The starting design is a 117-residue nanobody set against a PTS EIIB type-1 domain-containing protein, on a surface formed by helices and their neighbouring loops. All structures and changes in binding described here are computed from predicted interfaces, not measured.

Target sequence: MSTRHGNRNEEEPMADIKAADIIAALGGVDNIEEVEGCITRLRVEVEDGDLVDKAALQAAGAQAVVGGGTGWQVIVGTVADNLAQDIQDEL

Starting nanobody: DVQLVESGGGVVQPGGSLRLSCVASGYTSSIQIIGWYRQAPGKEREKVAHIFSSGKTLYADSAKGRFTISRDESKNTVYLQMNSLRPEDTAAYYCRAQARGYADAYWGQGTLVTVSS

This is the structural model for those sequences.
């Protein structure tokens, strides 16, 4: 769990988004080919889009999920760059 | 942790059937996706069939119409019913589970399926 002091809570303080929960909902590390942050979203390439679980992404804290097949965008808010780095560190 | 143990593999003639079992144990309530992969000698591991915690099922094209994945939650067991087997189905079959909160998937040890005259 992150202990960062400087995580300004979003305007609606919610549970922190955990990289491992996002990874699991994307089908696990062996399914993720690329993750990068872009302002408020994660841009994700996966090997098999059938393993992507949108409901699990939303349960993990994603605000919205768009895409299909191998390319996905997961809206996570201003934590996107930090979360992408955390995910990349797990890969 | 989740542990997966496969069983049900064997030698069968073309046209035959087998039912594979994958018994899950440990913290199984966190499993989001569980299913089957296979790997034939000299080939890459490929997906076969998966079932989500919601009950949604997905099949690779090679499995559609011949294989059926199902789940018995009371036994924490996932089954792969394989019908109309062909020599091309010869492979080691592995159970794989993806659990919430874990980056790496869990894998079973594999069970061998040989389809031969």

Residues are numbered sequentially along each chain, not by an antibody convention. In the binder's CDR3, Arg96 forms a salt bridge with target Asp30 and a hydrogen bond to the backbone of target Gly27, while Gln98 lies against target Ala24, Gly27 and Gly28. Target Asp21 touches binder Arg100 and hydrogen-bonds to the backbone of binder Gly101. Binder Ala103 rests on target Ile23 and shares a backbone hydrogen bond with target Val29.

Nearby, Ile33 of CDR1 and Phe52 of CDR2 meet target Leu51, with Phe52 also reaching target Asp53. Binder Leu58 touches target Asp50, and the framework's Lys47 forms salt bridges with target Asp48 and Asp50.

## Trial 1: Gln98Trp and Arg100Val

With Gln98Trp and Arg100Val in CDR3, computed binding goes down sharply. The variant cannot be placed reliably, so its new contacts are unknown. Tryptophan may be too bulky to lie against target Ala24, Gly27 and Gly28, or valine may give up a useful positive charge near target Asp21. The trial cannot separate these possibilities.

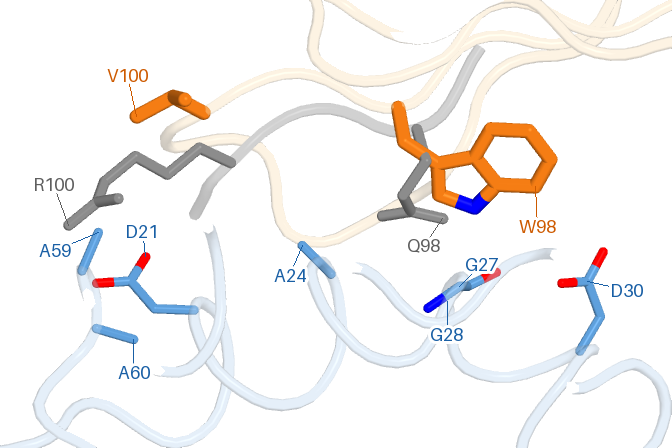
Gln98Trp and Arg100Val on the earlier pose near target Asp21, Ala24, Gly27 and Gly28, with old side chains gray, new ones orange and target residues blue. The close-ups each come from a single predicted structure, whose polar contacts are dashed; only those that persist from model to model count as bonds in the text.

## Trial 2: Gln98Val

Gln98Val scores about level with the starting design, which is retained. Valine covers the same target residues as glutamine: Ala24, Gly27 and Gly28. They offer mostly backbone and a methyl group, a surface that apparently accepts a small nonpolar side chain just as readily.

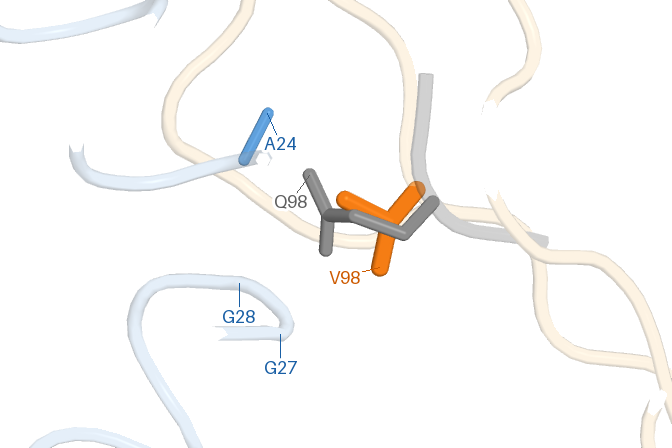
Gln98Val beside target Ala24, Gly27 and Gly28.

## Trial 3: Ile33Tyr and Asp104Phe

The pairing of Ile33Tyr in CDR1 with Asp104Phe in CDR3 is far inferior by the score. Originally the isoleucine makes a nonpolar contact with target Leu51, and the aspartate only grazes target Val29. The variant has no dependable placement. Tyrosine might crowd the leucine contact, but either ring could be responsible.

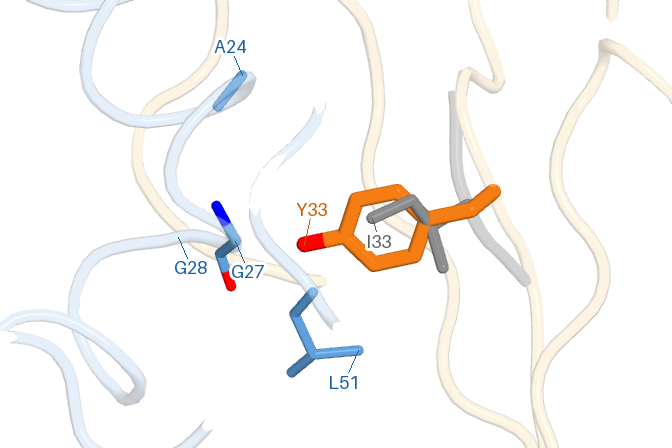
Ile33Tyr on the earlier pose, with target Ala24, Gly27, Gly28 and Leu51.

## Trial 4: Gly101Leu

The predicted effect of Gly101Leu is strongly negative. This CDR3 glycine brings its backbone close enough to hydrogen-bond with target Asp21, whereas the leucine variant finds no convincing fit. There may be no room for the side chain, or the loop may need glycine's unusual backbone freedom.

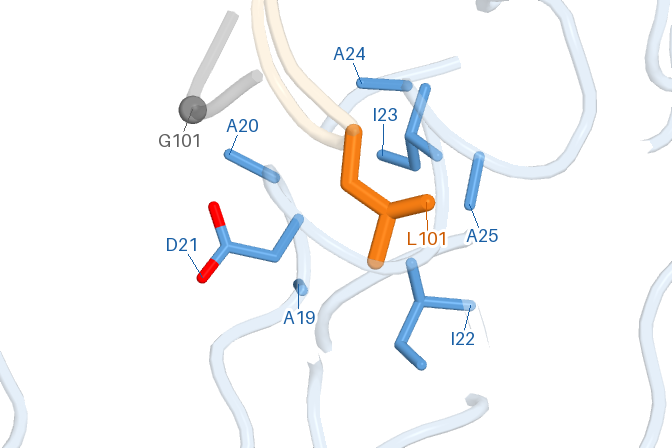
Gly101Leu on the earlier pose, beside target residues Ala19 through Ala25.

## Trial 5: Gly101Met

Gly101Met scores far below the starting design. Once more, a backbone contact with target Asp21 gives way to an uncertain complex. Methionine is unbranched and more flexible than leucine, so the shared result suggests that the difficulty is bulk or the loss of glycine itself.

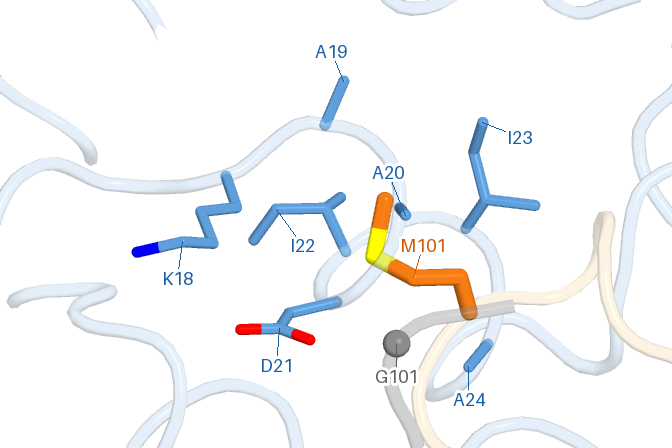
Gly101Met on the earlier pose, beside target residues Lys18 through Ala24.

## Trial 6: Arg96His

With Arg96His in CDR3, the modelled interface deteriorates severely. Arginine reaches both the carboxylate of target Asp30 and the backbone of target Gly27. Histidine, shorter and mostly neutral, probably cannot do the same, although the variant's position is too uncertain to show this.

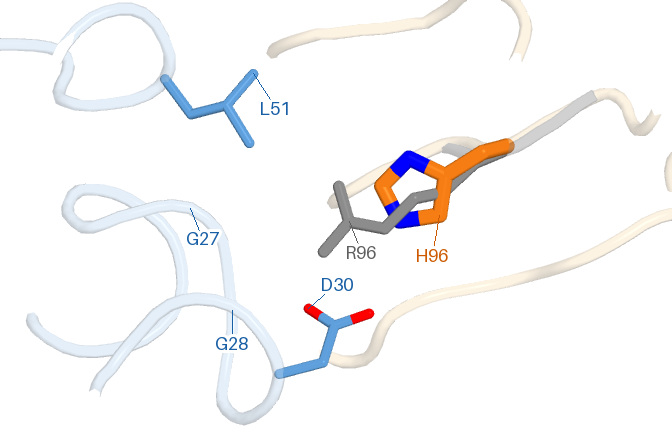
Arg96His on the earlier pose, with target Gly27, Gly28, Asp30 and Leu51.

## Trial 7: Phe52Leu

Phe52Leu in CDR2 sends computed binding steeply down. The original ring lies against target Leu51 and Asp53, and no reliable arrangement emerges without it. Since leucine is also hydrophobic, the ring's breadth or flatness is likely to matter.

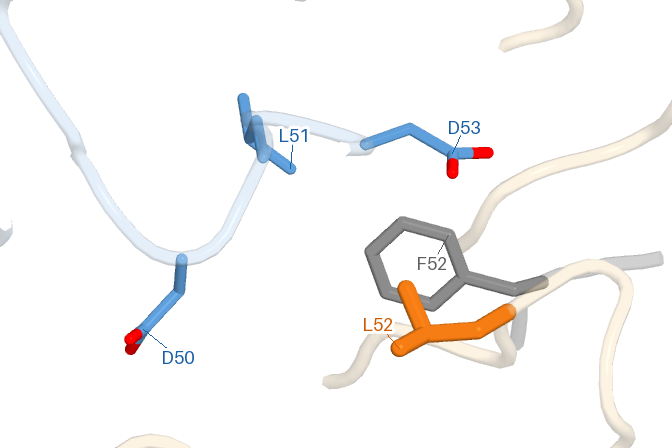
Phe52Leu on the earlier pose, with target Asp50, Leu51 and Asp53.

## Trial 8: Gln32His

Gln32His in CDR1 scores far below the starting design, still the best design so far. Glutamine only brushes target Ala24, Ala25, Asp53 and Ala56, and the histidine variant cannot be positioned with confidence. Such faint contacts do not explain so large a loss.

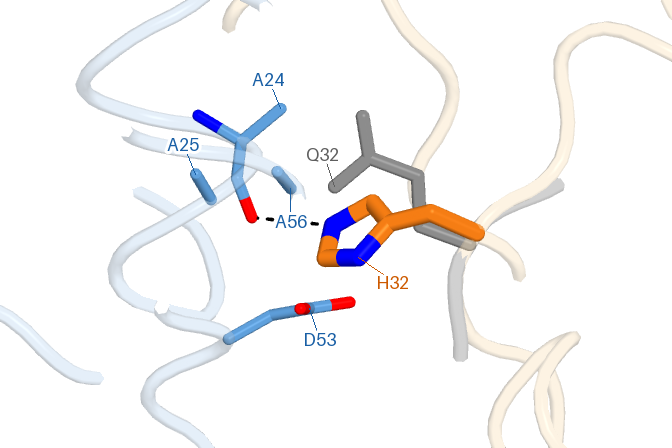
Gln32His near target Ala24, Ala25, Asp53 and Ala56.

## Trial 9: Ala99Leu

Ala99Leu in CDR3 is superior by the score and becomes the best design so far. Alanine scarcely reaches target Ala24, and leucine makes no consistent contact with the target, so direct packing does not account for the gain. The larger side chain may instead influence how the loop is shaped or seated.

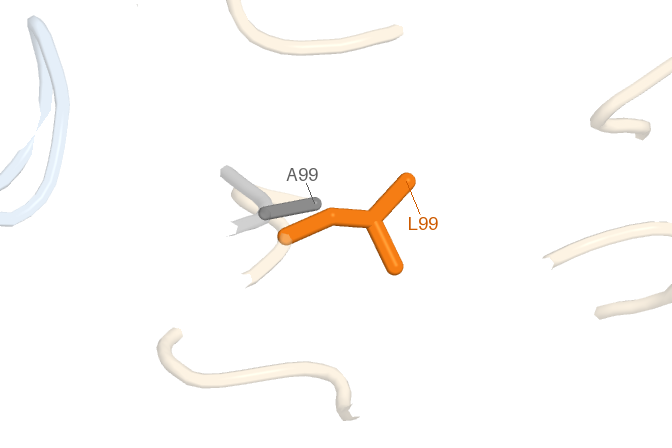
Ala99Leu with the old binder laid onto the new pose and no target residue near enough to draw.

## Trial 10: Asp104His

When Asp104His is added to the Leu99 design, computed binding goes up, and the substitution is carried forward. In this background the binder's aspartate lies close to target Glu90, bringing like charges together. Histidine hydrogen-bonds to that glutamate and rests against it, plausibly turning a repulsion into an attraction.

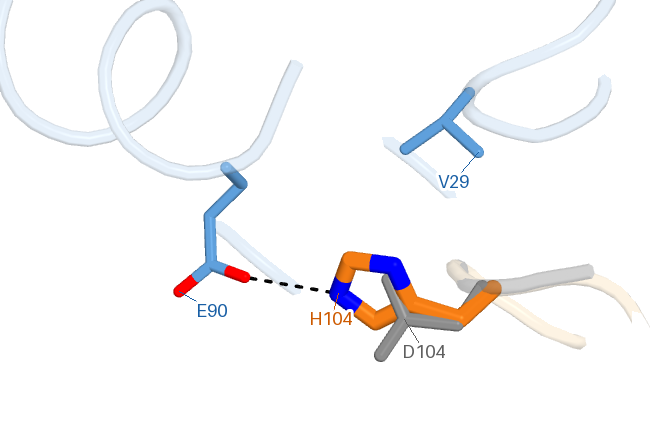
Asp104His beside target Val29 and Glu90.

## Trial 11: Gln98Val

Gln98Val, now alongside Leu99 and His104, leaves computed binding essentially unchanged and is not kept. The glutamine sits differently than at the start, touching target Gly27, Gly28 and Asp30 and hydrogen-bonding to the backbone of target Val29 and Asp30. Valine lies on target Ala24, Gly27 and Gly28, and the nanobody shifts.

Binder Gln32 trades contact with target Leu51 for a hydrogen bond to target Asp53. Binder Lys47 regains its salt bridges with target Asp48 and Asp50, while binder Ile33 leaves target Asp30 and Asn31. The gains and losses appear to cancel.

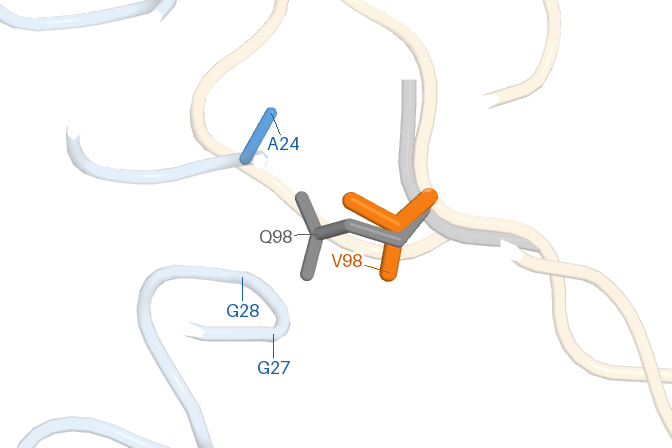
Gln98Val near target Ala24, Gly27 and Gly28, with the old binder laid onto the new pose.

## Trial 12: His104Gly

His104Gly scores below the best design so far, so histidine stays. Glycine loses the hydrogen bond and packing with target Glu90 and merely skims target Val29. Because glycine also avoids a negative charge, the comparison suggests that histidine contributes more than relief from repulsion.

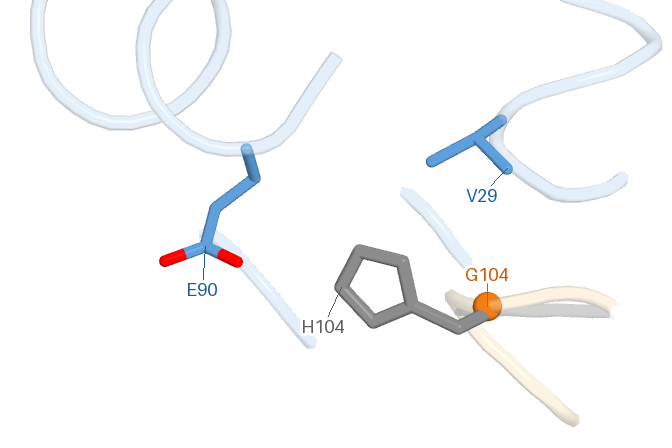
His104Gly beside target Val29 and Glu90.

## Trial 13: Phe52Tyr and Arg96Lys

Together, Phe52Tyr and Arg96Lys have a large negative predicted effect. In the best design so far, the phenylalanine lies against target Glu47, Asp48 and Leu51, and the arginine forms a salt bridge with target Asp30. The variant docks differently: tyrosine hydrogen-bonds to the backbone of target Asp50 and touches target Asp53, while lysine only just reaches target Leu51. Both substitutions look conservative, yet neither position keeps its partners. Their shares of the loss cannot be separated.

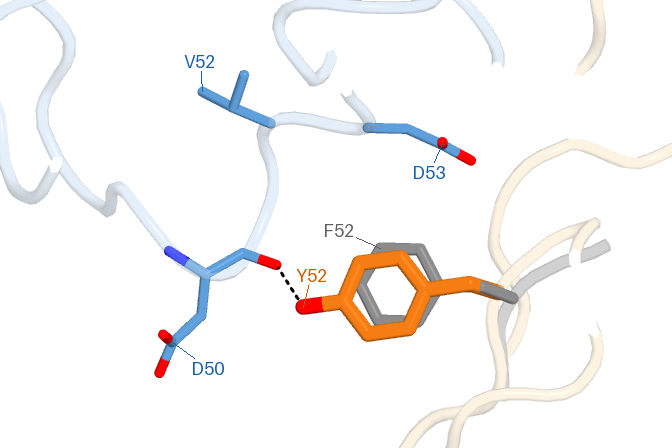
Phe52Tyr near target Asp50, Val52 and Asp53, with the old binder laid onto the new pose.

## Trial 14: Thr57Leu and Tyr102Glu

With Thr57Leu in CDR2 and Tyr102Glu in CDR3, the modelled interface improves, and both join the best design so far. Binder position 57 has no persistent target contact before or after, and position 102 stays at the fringe of target Ala24 and Gly28. The contacts do not explain the gain, and neither substitution can be credited alone.

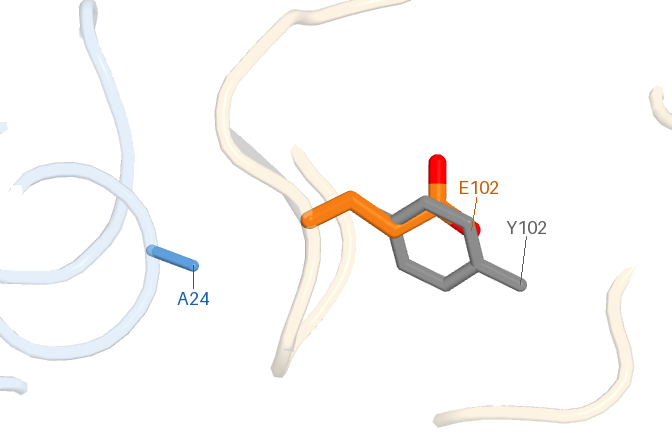
Tyr102Glu near target Ala24.

## Trial 15: Ala103Arg

Ala103Arg in CDR3 is inferior by the score and is set aside. Alanine fits against target Ala20 and Ile23. Arginine preserves the backbone hydrogen bond with target Val29, but in a different docking arrangement it lies along target Val29 and Glu90, hydrogen-bonding to the latter's backbone. These new contacts seem not to compensate for losing the compact nonpolar fit.

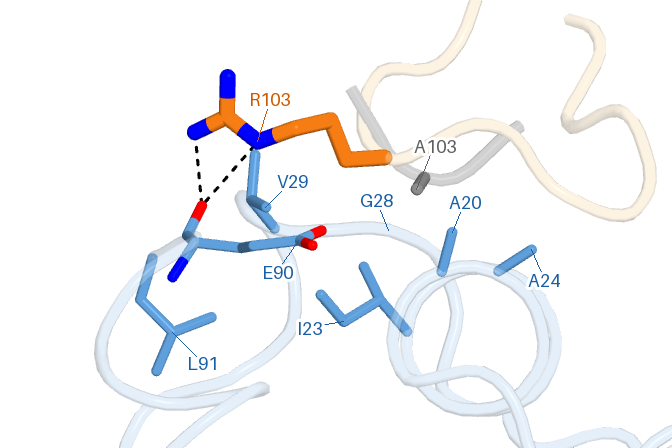
Ala103Arg among target Ala20, Ile23, Val29 and Glu90.

## Trial 16: Gln98Val and Arg100Tyr

Combining Gln98Val with Arg100Tyr makes computed binding go down, and neither is kept. Valine again gives up hydrogen bonds to the backbone of target Val29 and Asp30, and the nanobody shifts with the same exchanges as in trial 11. Binder Arg100 now has a salt bridge with target Asp53, which tyrosine replaces with glancing contacts to target Asp21, Ala24 and Ala56. Since Gln98Val alone is neutral in earlier backgrounds, the lost salt bridge is the likelier cause.

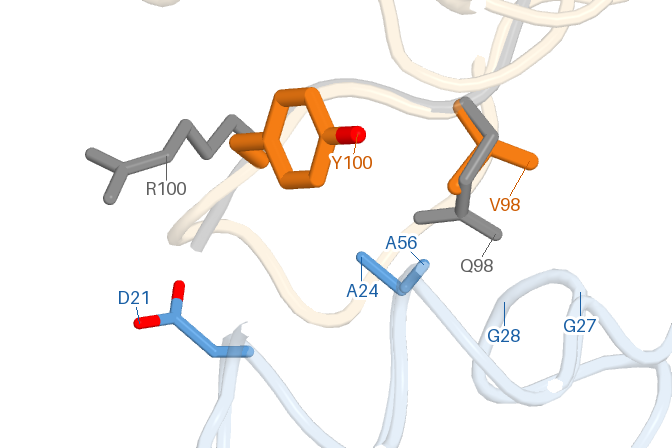
Gln98Val and Arg100Tyr near target Asp21, Ala24, Gly27, Gly28 and Ala56, with the old binder laid onto the new pose.

## The final design and the target's preferences

The best design overall comes from trial 14 and carries Thr57Leu, Ala99Leu, Tyr102Glu and Asp104His. It scores far above the starting design, and its interface is predicted with confidence.

Final nanobody: DVQLVESGGGVVQPGGSLRLSCVASGYTSSIQIIGWYRQAPGKEREKVAHIFSSGKLLYADSAKGRFTISRDESKNTVYLQMNSLRPEDTAAYYCRAQLRGEAHAYWGQGTLVTVSS

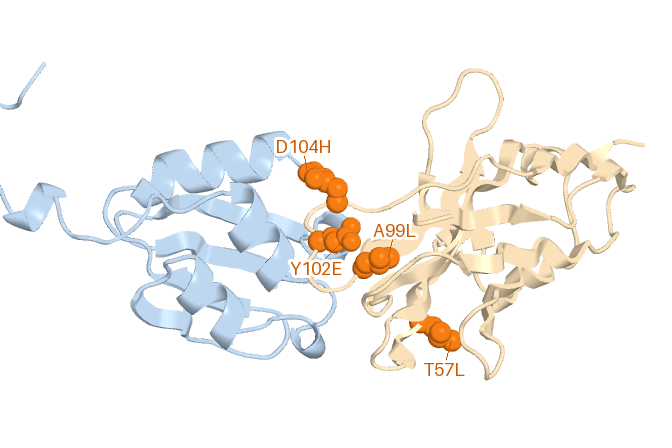
The whole final complex, with the target pale blue, the binder pale orange and side chains that differ from the start as orange spheres.

The predictions favor a binder that meets this target's acidic residues with positive charges and hydrogen-bond donors. Binder Arg96, Arg100 and Lys56 form salt bridges with target Asp30, Asp53 and Glu47, respectively, while binder His104 and Ser54 hydrogen-bond to target Glu90 and Asp48. Binder Gln32, Ile33 and the aromatic Phe52 gather around target Leu51, and the binder's small Ala103 fits against target Ala20 and Ile23. Binder position 98 accepts glutamine or valine over target Gly27 and Gly28. The predictions also favor the binder's Leu99 and its Leu57 and Glu102 pair, despite little direct contact.

The binder changes they disfavor are bulky side chains at 101 or 103, histidine at 32 or 96, leucine at 52, and aspartate or glycine at 104. Replacing binder Arg100 also looks costly, although that evidence comes only from paired substitutions.